The target is a DUF6894 domain-containing protein from the Rhizobium/Agrobacterium group.

Target sequence: MTRYFFQIRRGGVTITDEEGDEFDSIDEAHANAIRAVRELLAARIKNGAMILDEHMEIRDETGALVVAVSFHDVIKRHLGR

Starting antibody Fv, with heavy (HC) and light (LC) chains each numbered sequentially: VH: QVQLVQSGAEVKKPGSSVKVSCKASGYSIDYGSIHWVRQAPGQGLEWMGWIVPSVDKTQYNEKFKGRVTITADKSTSTAYMELSSLRSEDTAVYYCARALGAIDYWGQGTTVTVSS VL: DIQMTQSPSSLSASVGDRVTITCKASQNIRTGVAWYQQKPGKAPKSLISSASSLQSGVPSRFSGSGSGTDFTLTISSLQPEDFATYFCQQHFGDLYTFGQGTKVEIK

Predicted complex (target, then binder):
């Protein structure tokens, strides 16, 4: 189990994750980030909010970046073609 | 098995530019970051910057800001480092390296010689 | 800007000696330190990440410790293949900084 922190970067703004969560692997943390991004995108659409160019960063306990997930890439998978 | 293979040695004149490539294999380049680190003859390791290919995010050592550009092409799993306005003190071995947090795999190095 | 100060710059040691190399960060970096070994003409090799996590395939005589600002690499019983230059590096946040290196020589 390794603790990972999921923070959101939107333009110059960072929304931090102070608690983090534990996962058996980076693959599991990555899958969790993709699910979280889907939920955020759904909420933005439901509330009529603009979907901005932003991403979620997965960081370890040292603060180092391990993987990032583009909101644009996640929503692109749900657009046909 | 993770592997980083760099382009070959280069000899350049002062004032010119060099672009070094780093082809990654054995993992998805969507994970982690690719760093560029240089080492002048007889000197230590100097971090130049990194790119996070999944989101095309870069960070640079302030010393090189304005002269270095780091890019990645996800379709070919290749990162690039371009250093412009070369000077003799830019003579060094240039390494790419993958990091998942810390750097864990290094390329073989590319020797760049800047001479008149 | 986080500076990493490594000491000593060089040392001489005999096979079997316990060797200790230190690295001090200019600010609290939690456990965000890695250690690398480099032999002449070769790319660096990763030894330790996150202050104490041993990289796969690295002999157990290597260990790392520390948190905050003070970090240590220890070789419990120096072997002939351990004569090399060792670098610490901070990987806290987005900026990565190397220490200046410690050359370990046989004697």
């Amino acid at each position: 189990m390794t603790r990972y922190f999921f923070q959101i970067r939107r333009g110059g703004v960072t929304i931090t994750d102070e608690e983090g969560d534990e996962f058996d692997s980076i693959d599991e943390a990555h899958a969790n980030a993709i699910r979280a991004v889907r939920e955020l995108l759904a909420a933005r659409i439901k509330n009529g909010a603009m979907i901005l160019d932003e991403h979620m960063e997965i960081r370890d306990e040292t603060g180092a970046l391990v993987v990032a997930v583009s909101f644009h890439d996640v929503i692109k998978r749900h657009l046909g073609r | 098995q993770v592997q980083l293979v760099q382009s070959g040695a280069e000899v350049k004149k002062p004032g010119s530019s060099v672009k070094v490539s780093c082809k990654a294999s054995g993992y998805s380049i969507d994970y982690g970051s690719i760093h560029w680190v240089r080492q002048a003859p007889g000197q230590g390791l100097e971090w130049m910057g990194w790119i996070v290919p999944s989101v095309d995010k870069t960070q640079y050592n302030e010393k090189f800001k304005g002269r270095v550009t780091i890019t990645a092409d996800k379709s070919t799993s290749t990162a690039y480092m371009e250093l412009s306005s070369l000077r003799s003190e830019d003579t060094a071995v240039y390494y790419c390296a993958r990091a998942l947090g810390a750097i864990d795999y290094w390329g073989q190095g590319t020797t760049v010689t800047v001479s008149s | 800007d986080i500076q990493m100060t490594q000491s000593p710059s060089s040392l001489s040691a005999s096979v079997g000696d316990r060797v200790t190399i230190t690295c001090k960060a200019s600010q609290n970096i939690r456990t965000g330190v890695a250690w690398y070994q480099q032999k002449p003409g070769k790319a660096p090799k990763s030894l330790i990440s996150s202050a104490s996590s041993l990289q796969s395939g690295v002999p157990s005589r290597f260990s790392g410790s520390g948190s905050g600002t003070d970090f240590t690499l220890t070789i419990s019983s120096l072997q002939p293949e351990d004569f090399a230059t060792y670098f610490c590096q901070q990987h806290f946040g987005d900026l990565y900084t190397f220490g200046q290196g410690t050359k370990v020589e046989i004697k």

Every structure and effect described here is a computational prediction, with no laboratory measurement behind it.

## Trial 1: HC 101 and LC 96

HC G101S + LC Y96I alters a glycine that forms a backbone-to-backbone hydrogen bond with target Leu65 and a tyrosine that grazes target Ala64. Should the pair be adopted, the target is predicted to be held far more weakly. No reliable binding arrangement emerges. A side chain at HC 101 may obstruct the close approach of the backbones, although the LC change could also contribute.

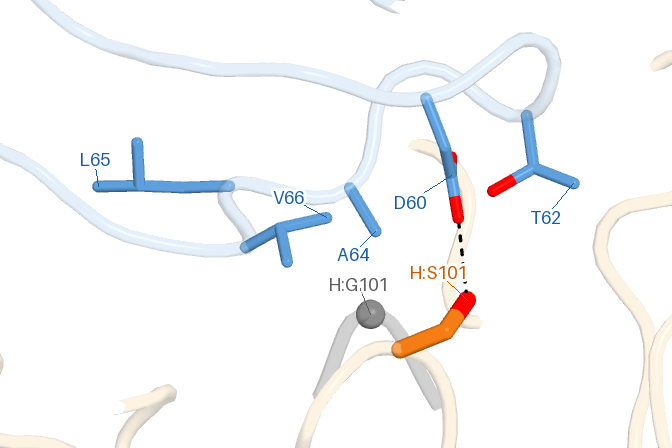
HC G101S near target Thr62, Ala64 and Leu65, with the old side chain gray, the new one orange and target residues blue. Only one of the repeated predictions is pictured each time, with dashes for its possible hydrogen bonds; a bond that most other predictions lack is treated as absent in the text.

## Trial 2: HC 101 and LC 30

HC G101N + LC R30F changes the same glycine and an arginine that hydrogen-bonds to the backbone of target Glu61. The model suggests that this leaves affinity far lower than before. Again the binder cannot be placed with confidence. The recurrence points toward the loss of glycine, without isolating it.

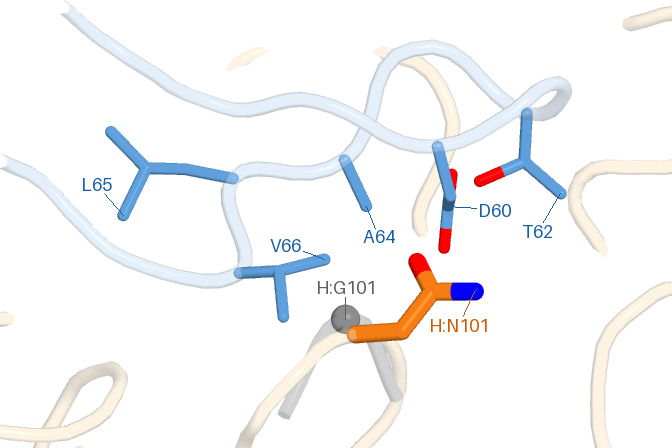
HC G101N, laid onto the earlier design's pose, near target Ala64, Leu65 and Val66.

## Trial 3: HC 102 and LC 92

In HC A102G + LC F92K, the alanine has no stable target contact, while the phenylalanine packs against target Thr62. The variant shows a predicted loss in affinity. LC Lys92 only brushes that threonine, HC Gly102 makes no lasting contact, and HC Gly101 loses its bond to target Leu65. Removing an aromatic face and loosening the HC loop are both plausible causes.

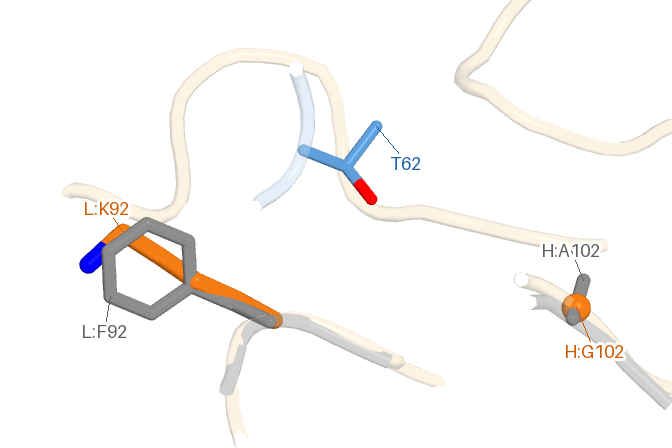
LC F92K + HC A102G, with target Thr62.

## Trial 4: LC 30 and 93

LC R30K + G93S replaces the arginine bonded to target Glu61 and a glycine lying lightly against target Arg59, Thr62, Gly63 and Ala64. Predicted binding is stronger, and the variant becomes the incumbent. Yet LC Lys30 merely skims target Glu61, LC Ser93 has no steady partner, and LC Phe92 stops packing on target Thr62. The contacts do not explain the gain.

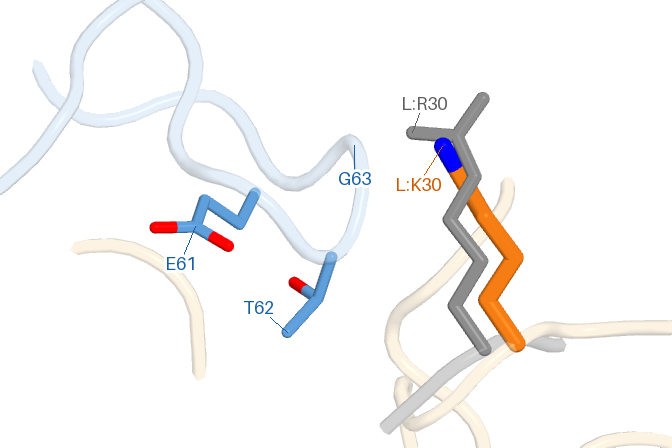
LC R30K beside target Glu61, Thr62 and Gly63.

## Trial 5: HC 31 and 52, LC 93

The changes are HC Y31F + HC V52S + LC S93G. The tyrosine packs against target Ile26, Asp27 and His30, hydrogen-bonding to the latter two; the valine rests on target Leu65; the serine has no regular contact. With these adopted, the target is expected to be held more tightly, so all three pass into the incumbent.

HC Phe31 gives up the hydrogen bonds but packs on target Ile26, His30 and Val67, a largely nonpolar patch that plausibly suits a plain aromatic ring. HC Ser52 just reaches target Leu65 and Ala68. Meanwhile target Thr62 gains backbone hydrogen bonds from LC Gly93 and His91 and regains the packing of LC Phe92. The benefit could come from either chain.

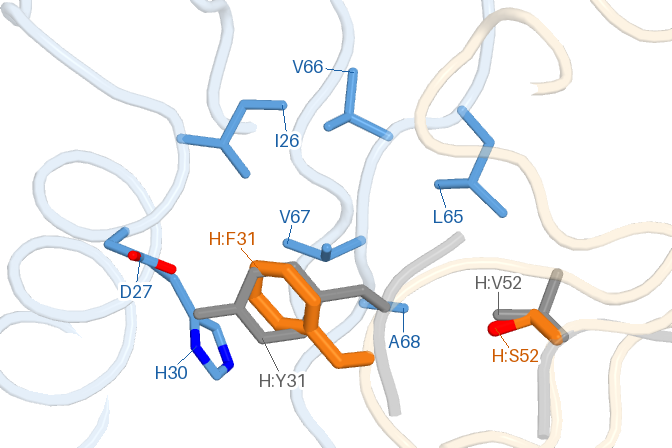
HC Y31F + V52S among target Ile26, Asp27, His30, Leu65 and Val67.

## Trial 6: HC 99 and LC 93

HC A99F + LC G93M enlarges an alanine with no steady contact and the glycine now bonded to the backbone of target Thr62. The model suggests much lower affinity than the incumbent's. HC Phe99 packs on target Ala64, and LC Met93 keeps the backbone bond while adding contact with target Gly63. However, the bond from HC Gly101 to target Leu65 disappears, suggesting that the added bulk displaces the HC loop.

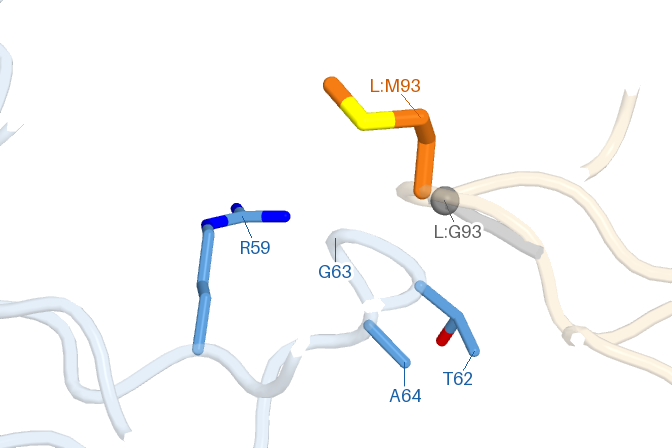
LC G93M beside target Arg59, Thr62, Gly63 and Ala64.

## Trial 7: HC 54, 57 and 101

HC S54Y + K57Y + G101V alters three polar connections. The serine packs on target Ala68 and bonds to its backbone, the lysine forms a salt bridge with target Glu57 despite nearby target Arg9 and Arg59, and the glycine pairs with target Leu65. The computed result is a large loss in affinity. No dependable pose is found, so the causes cannot be separated, though this is another steep decline accompanying a side chain at HC 101.

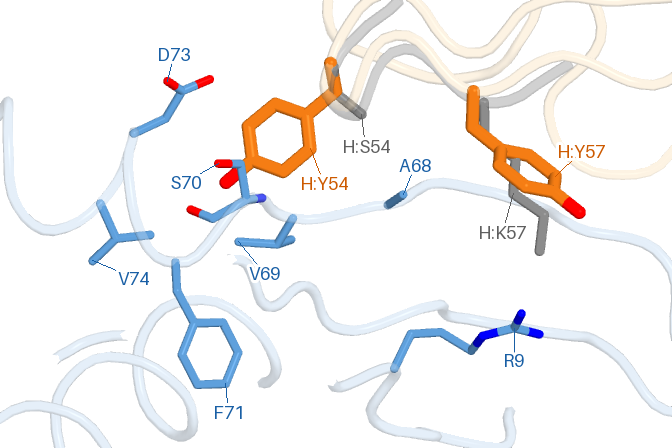
HC S54Y + K57Y, laid onto the earlier design's pose, near target Arg9, Ala68 and Ser70.

## Trial 8: HC 31, LC 30 and 92

HC F31Y + LC K30R + LC F92R restores two starting residues and introduces an arginine. Beforehand, HC Phe31 sits on target Ile26, His30 and Val67, LC Lys30 grazes target Glu61, and LC Phe92 covers target Thr62. Modelled binding is far weaker. The antibody also docks differently: HC Tyr31 packs on target Ile34, Val74 and Arg77 and bonds to the Val74 backbone, LC Arg30 meets target Met1, and LC Arg92 brushes target Asp24. Since both restored residues were compatible with the original site, the positive charge at LC 92 is the likeliest suspect, echoing trial 3.

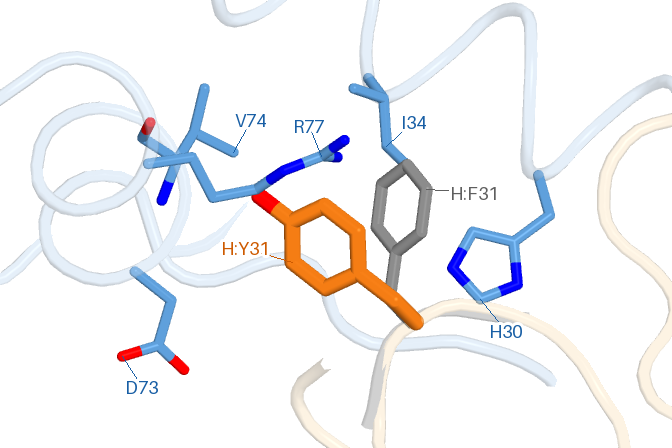
HC F31Y, with the old binder laid onto the new pose, near target Ile34, Val74 and Arg77.

## Trial 9: HC 32 and 100

HC G32H + L100K replaces a glycine in slight contact with target Val66 and Val67 and a leucine in slight contact with target Leu65 and Val66. If both are adopted, the predicted hold on the target is much weaker. The complex has no trustworthy arrangement. Histidine may not fit so near the target strand, and lysine would bring charge to a nonpolar surface.

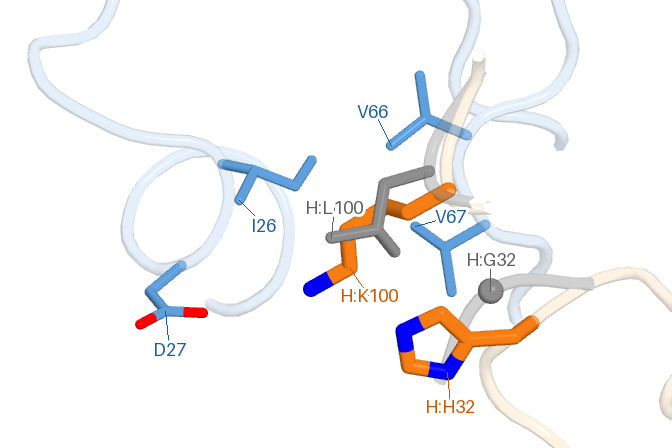
HC L100K + G32H near target Ile26, Asp27, Val66 and Val67.

## Trial 10: HC 30 and 55

HC D30T + V55I changes an aspartate that skims target Ala68 and a valine packed against target His55, Ala68 and Ser70. The model puts affinity higher than before, and both changes enter the incumbent. HC Thr30 remains marginal, while HC Ile55 keeps the valine's contacts and adds target Glu57. Its extra carbon probably covers the strand surface more fully, although removing the aspartate's charge may also help.

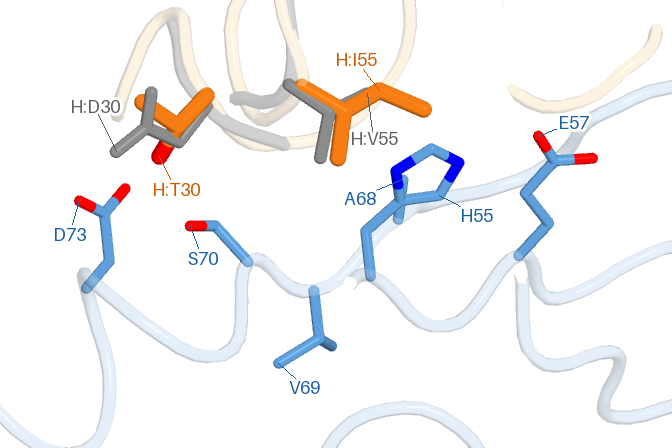
HC V55I + D30T with target His55, Glu57, Ala68 and Ser70.

## Trial 11: HC 32 and 100, LC 93

HC G32R + HC L100I + LC G93R involves the glycine beside target Val66 and Val67, the leucine now packed on target Ile26, and the glycine bonded to target Thr62. The variant registers a large predicted loss in affinity. HC Arg32 gains a salt bridge to target Asp27, HC Ile100 keeps the leucine's contact, and LC Arg93 retains its backbone bond while packing on target Gly63. But HC Phe31 leaves target Ile26 and Val67, and HC Ser54 no longer packs on target Ala68. The new salt bridge seems a poor exchange for that packing.

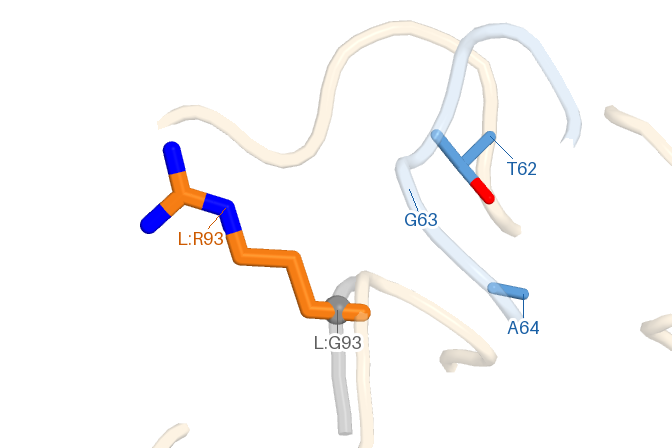
LC G93R beside target Thr62, Gly63 and Ala64.

## Trial 12: HC 55 and LC 50

HC I55N + LC S50Y replaces the isoleucine spanning target His55, Glu57, Ala68 and Ser70 and a serine at the fringe of target Thr62. Binding afterward is predicted to be far weaker. HC Asn55 retains only target His55. LC Tyr50 bonds to target Asp60 and packs on it and Thr62, but packing is lost between HC Phe31 and target Val67 and between LC His91 and target Thr62. Asparagine probably covers the strands poorly, and the tyrosine may crowd its neighbours.

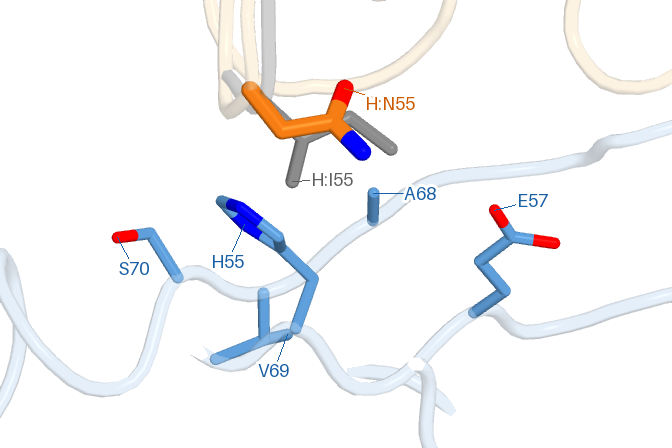
HC I55N facing target His55, Glu57, Ala68 and Ser70.

## Trial 13: HC 32 and LC 93

HC G32D + LC G93T substitutes the glycines next to target Val66 and Thr62, respectively. Should these be adopted, the target is expected to be held far less tightly. The model settles on no convincing complex. Aspartate beside two target valines could be costly in both space and lost hydration, but the threonine's share is unknown.

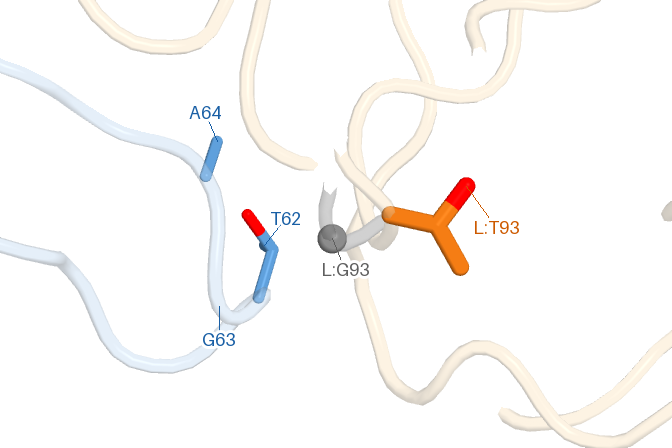
LC G93T, laid onto the earlier design's pose, near target Thr62, Gly63 and Ala64.

## Trial 14: HC 32 and 54, LC 93

HC G32F + HC S54D + LC G93I changes the same two glycines and the serine bonded to target Ala68. The model suggests a steep fall in affinity. The pose is again uncertain. Aspartate cannot donate serine's hydrogen bond, and a nonpolar residue at HC 32 fares no better here than polar ones have, hinting that size is the difficulty.

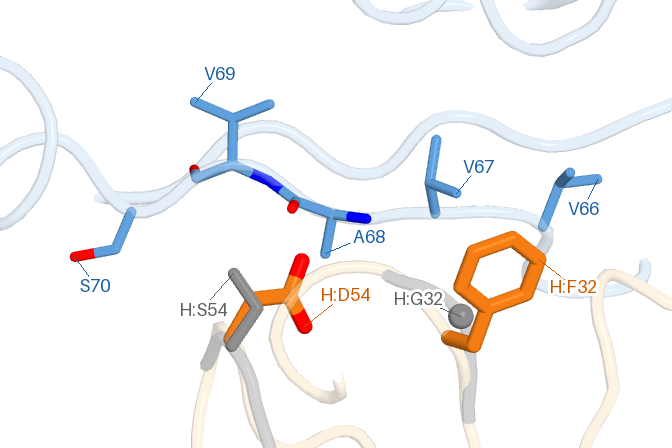
HC S54D + G32F, laid onto the earlier design's pose, along target Val66 to Ser70.

## Trial 15: HC 55 and LC 93

HC I55T + LC G93L revisits the isoleucine lying across the target strands and the glycine bonded to target Thr62. The outcome is a computed loss in affinity. LC Leu93 preserves the bond and packs on target Gly63, whereas HC Thr55, like asparagine, keeps only target His55. Threonine resembles valine in shape, so nonpolar character appears to matter as well as reach.

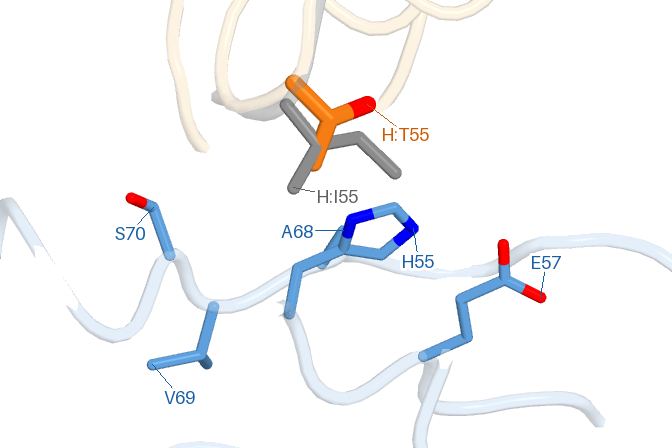
HC I55T facing target His55, Glu57, Ala68 and Ser70.

## Trial 16: HC 32 and 52

HC G32N + S52T enlarges two lightly engaged residues, the glycine by target Val66 and Val67 and the serine by target Leu65 and Ala68. Predicted binding is much weaker. HC Asn32 grazes target Val66, HC Thr52 packs on target Leu65, and HC Phe31 gains a backbone bond to target Ala68. Nevertheless, HC Phe31 and Ser54 lose the same packing as in trial 11. Because both trials replace HC Gly32, a side chain there probably shifts the surrounding loops.

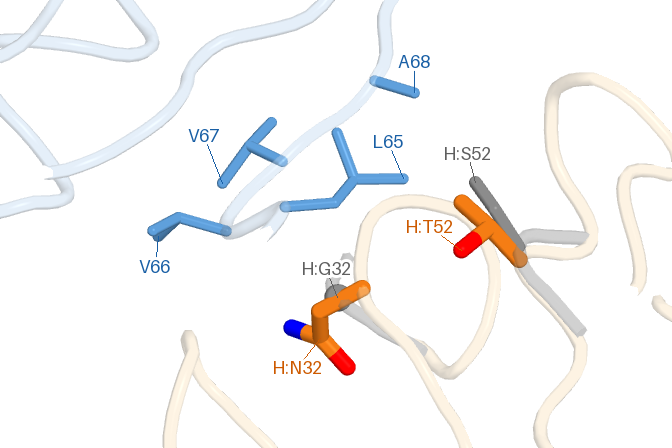
HC S52T + G32N along target Leu65 to Ala68.

## Trial 17: LC 93 and 96

LC G93R + Y96F changes the glycine bonded to target Thr62 and the tyrosine that brushes target Ala64. With both adopted, the target is predicted to be held about equally tightly, and the incumbent stays. Both contacts persist. LC 93 evidently can carry arginine, presumably because its bond uses the backbone, which points to the HC changes as the cause of the loss in trial 11.

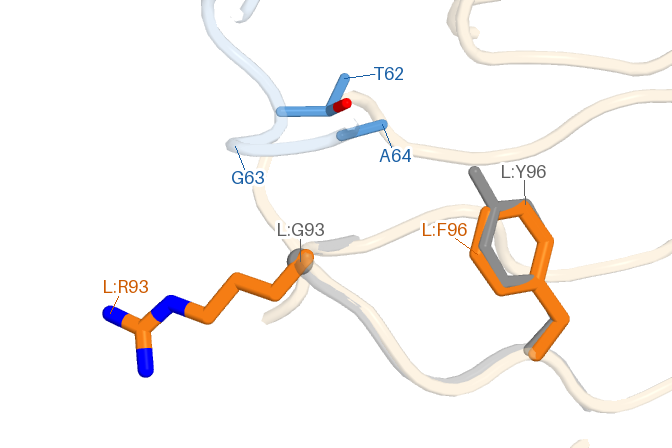
LC G93R + Y96F with target Thr62, Gly63 and Ala64.

## What the target asks of a binder

The best design is that of trial 10, carrying HC D30T + Y31F + V52S + V55I and LC R30K. Its interface is modelled with confidence, and its predicted binding is far stronger than the starting antibody's.

Final sequence: VH: QVQLVQSGAEVKKPGSSVKVSCKASGYSITFGSIHWVRQAPGQGLEWMGWISPSIDKTQYNEKFKGRVTITADKSTSTAYMELSSLRSEDTAVYYCARALGAIDYWGQGTTVTVSS VL: DIQMTQSPSSLSASVGDRVTITCKASQNIKTGVAWYQQKPGKAPKSLISSASSLQSGVPSRFSGSGSGTDFTLTISSLQPEDFATYFCQQHFGDLYTFGQGTKVEIK

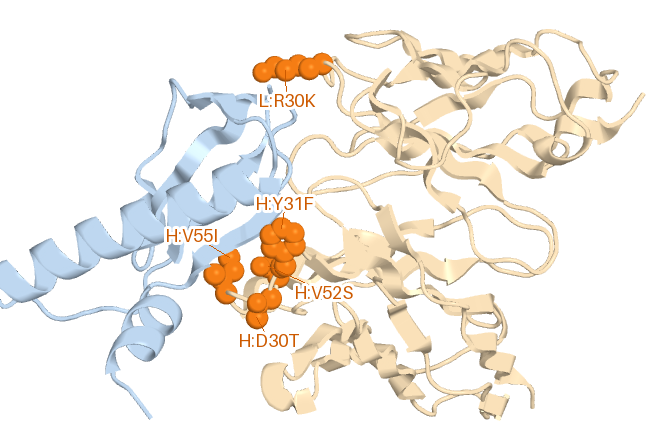
The final complex, with the target pale blue, the binder pale orange and side chains that differ from the start as orange spheres.

The predictions favor nonpolar packing around a few close backbone contacts. HC 31 suits phenylalanine against target Ile26, His30 and Val67, and HC 55 suits isoleucine across target His55, Glu57, Ala68 and Ser70. HC Leu100 and Trp50 cover target Ile26 and Leu65, respectively. HC Gly101 and Ser54 bond to the backbone at target Leu65 and Ala68, while target Thr62 is held by LC His91, the ring of LC Phe92 and the backbone of LC 93, where some side chains are tolerated. Salt bridges join HC Lys57 to target Glu57, HC Lys74 to target Asp73 and LC Asp94 to target Arg59, though their individual worth is untested.

Although every trial combines changes, the predictions consistently disfavor replacing glycine at HC 32 or 101, polar residues at HC 55, and positive charge at LC 92. They also caution against bulk at HC 99 or LC 50, where new contacts arrive together with the loss of established ones.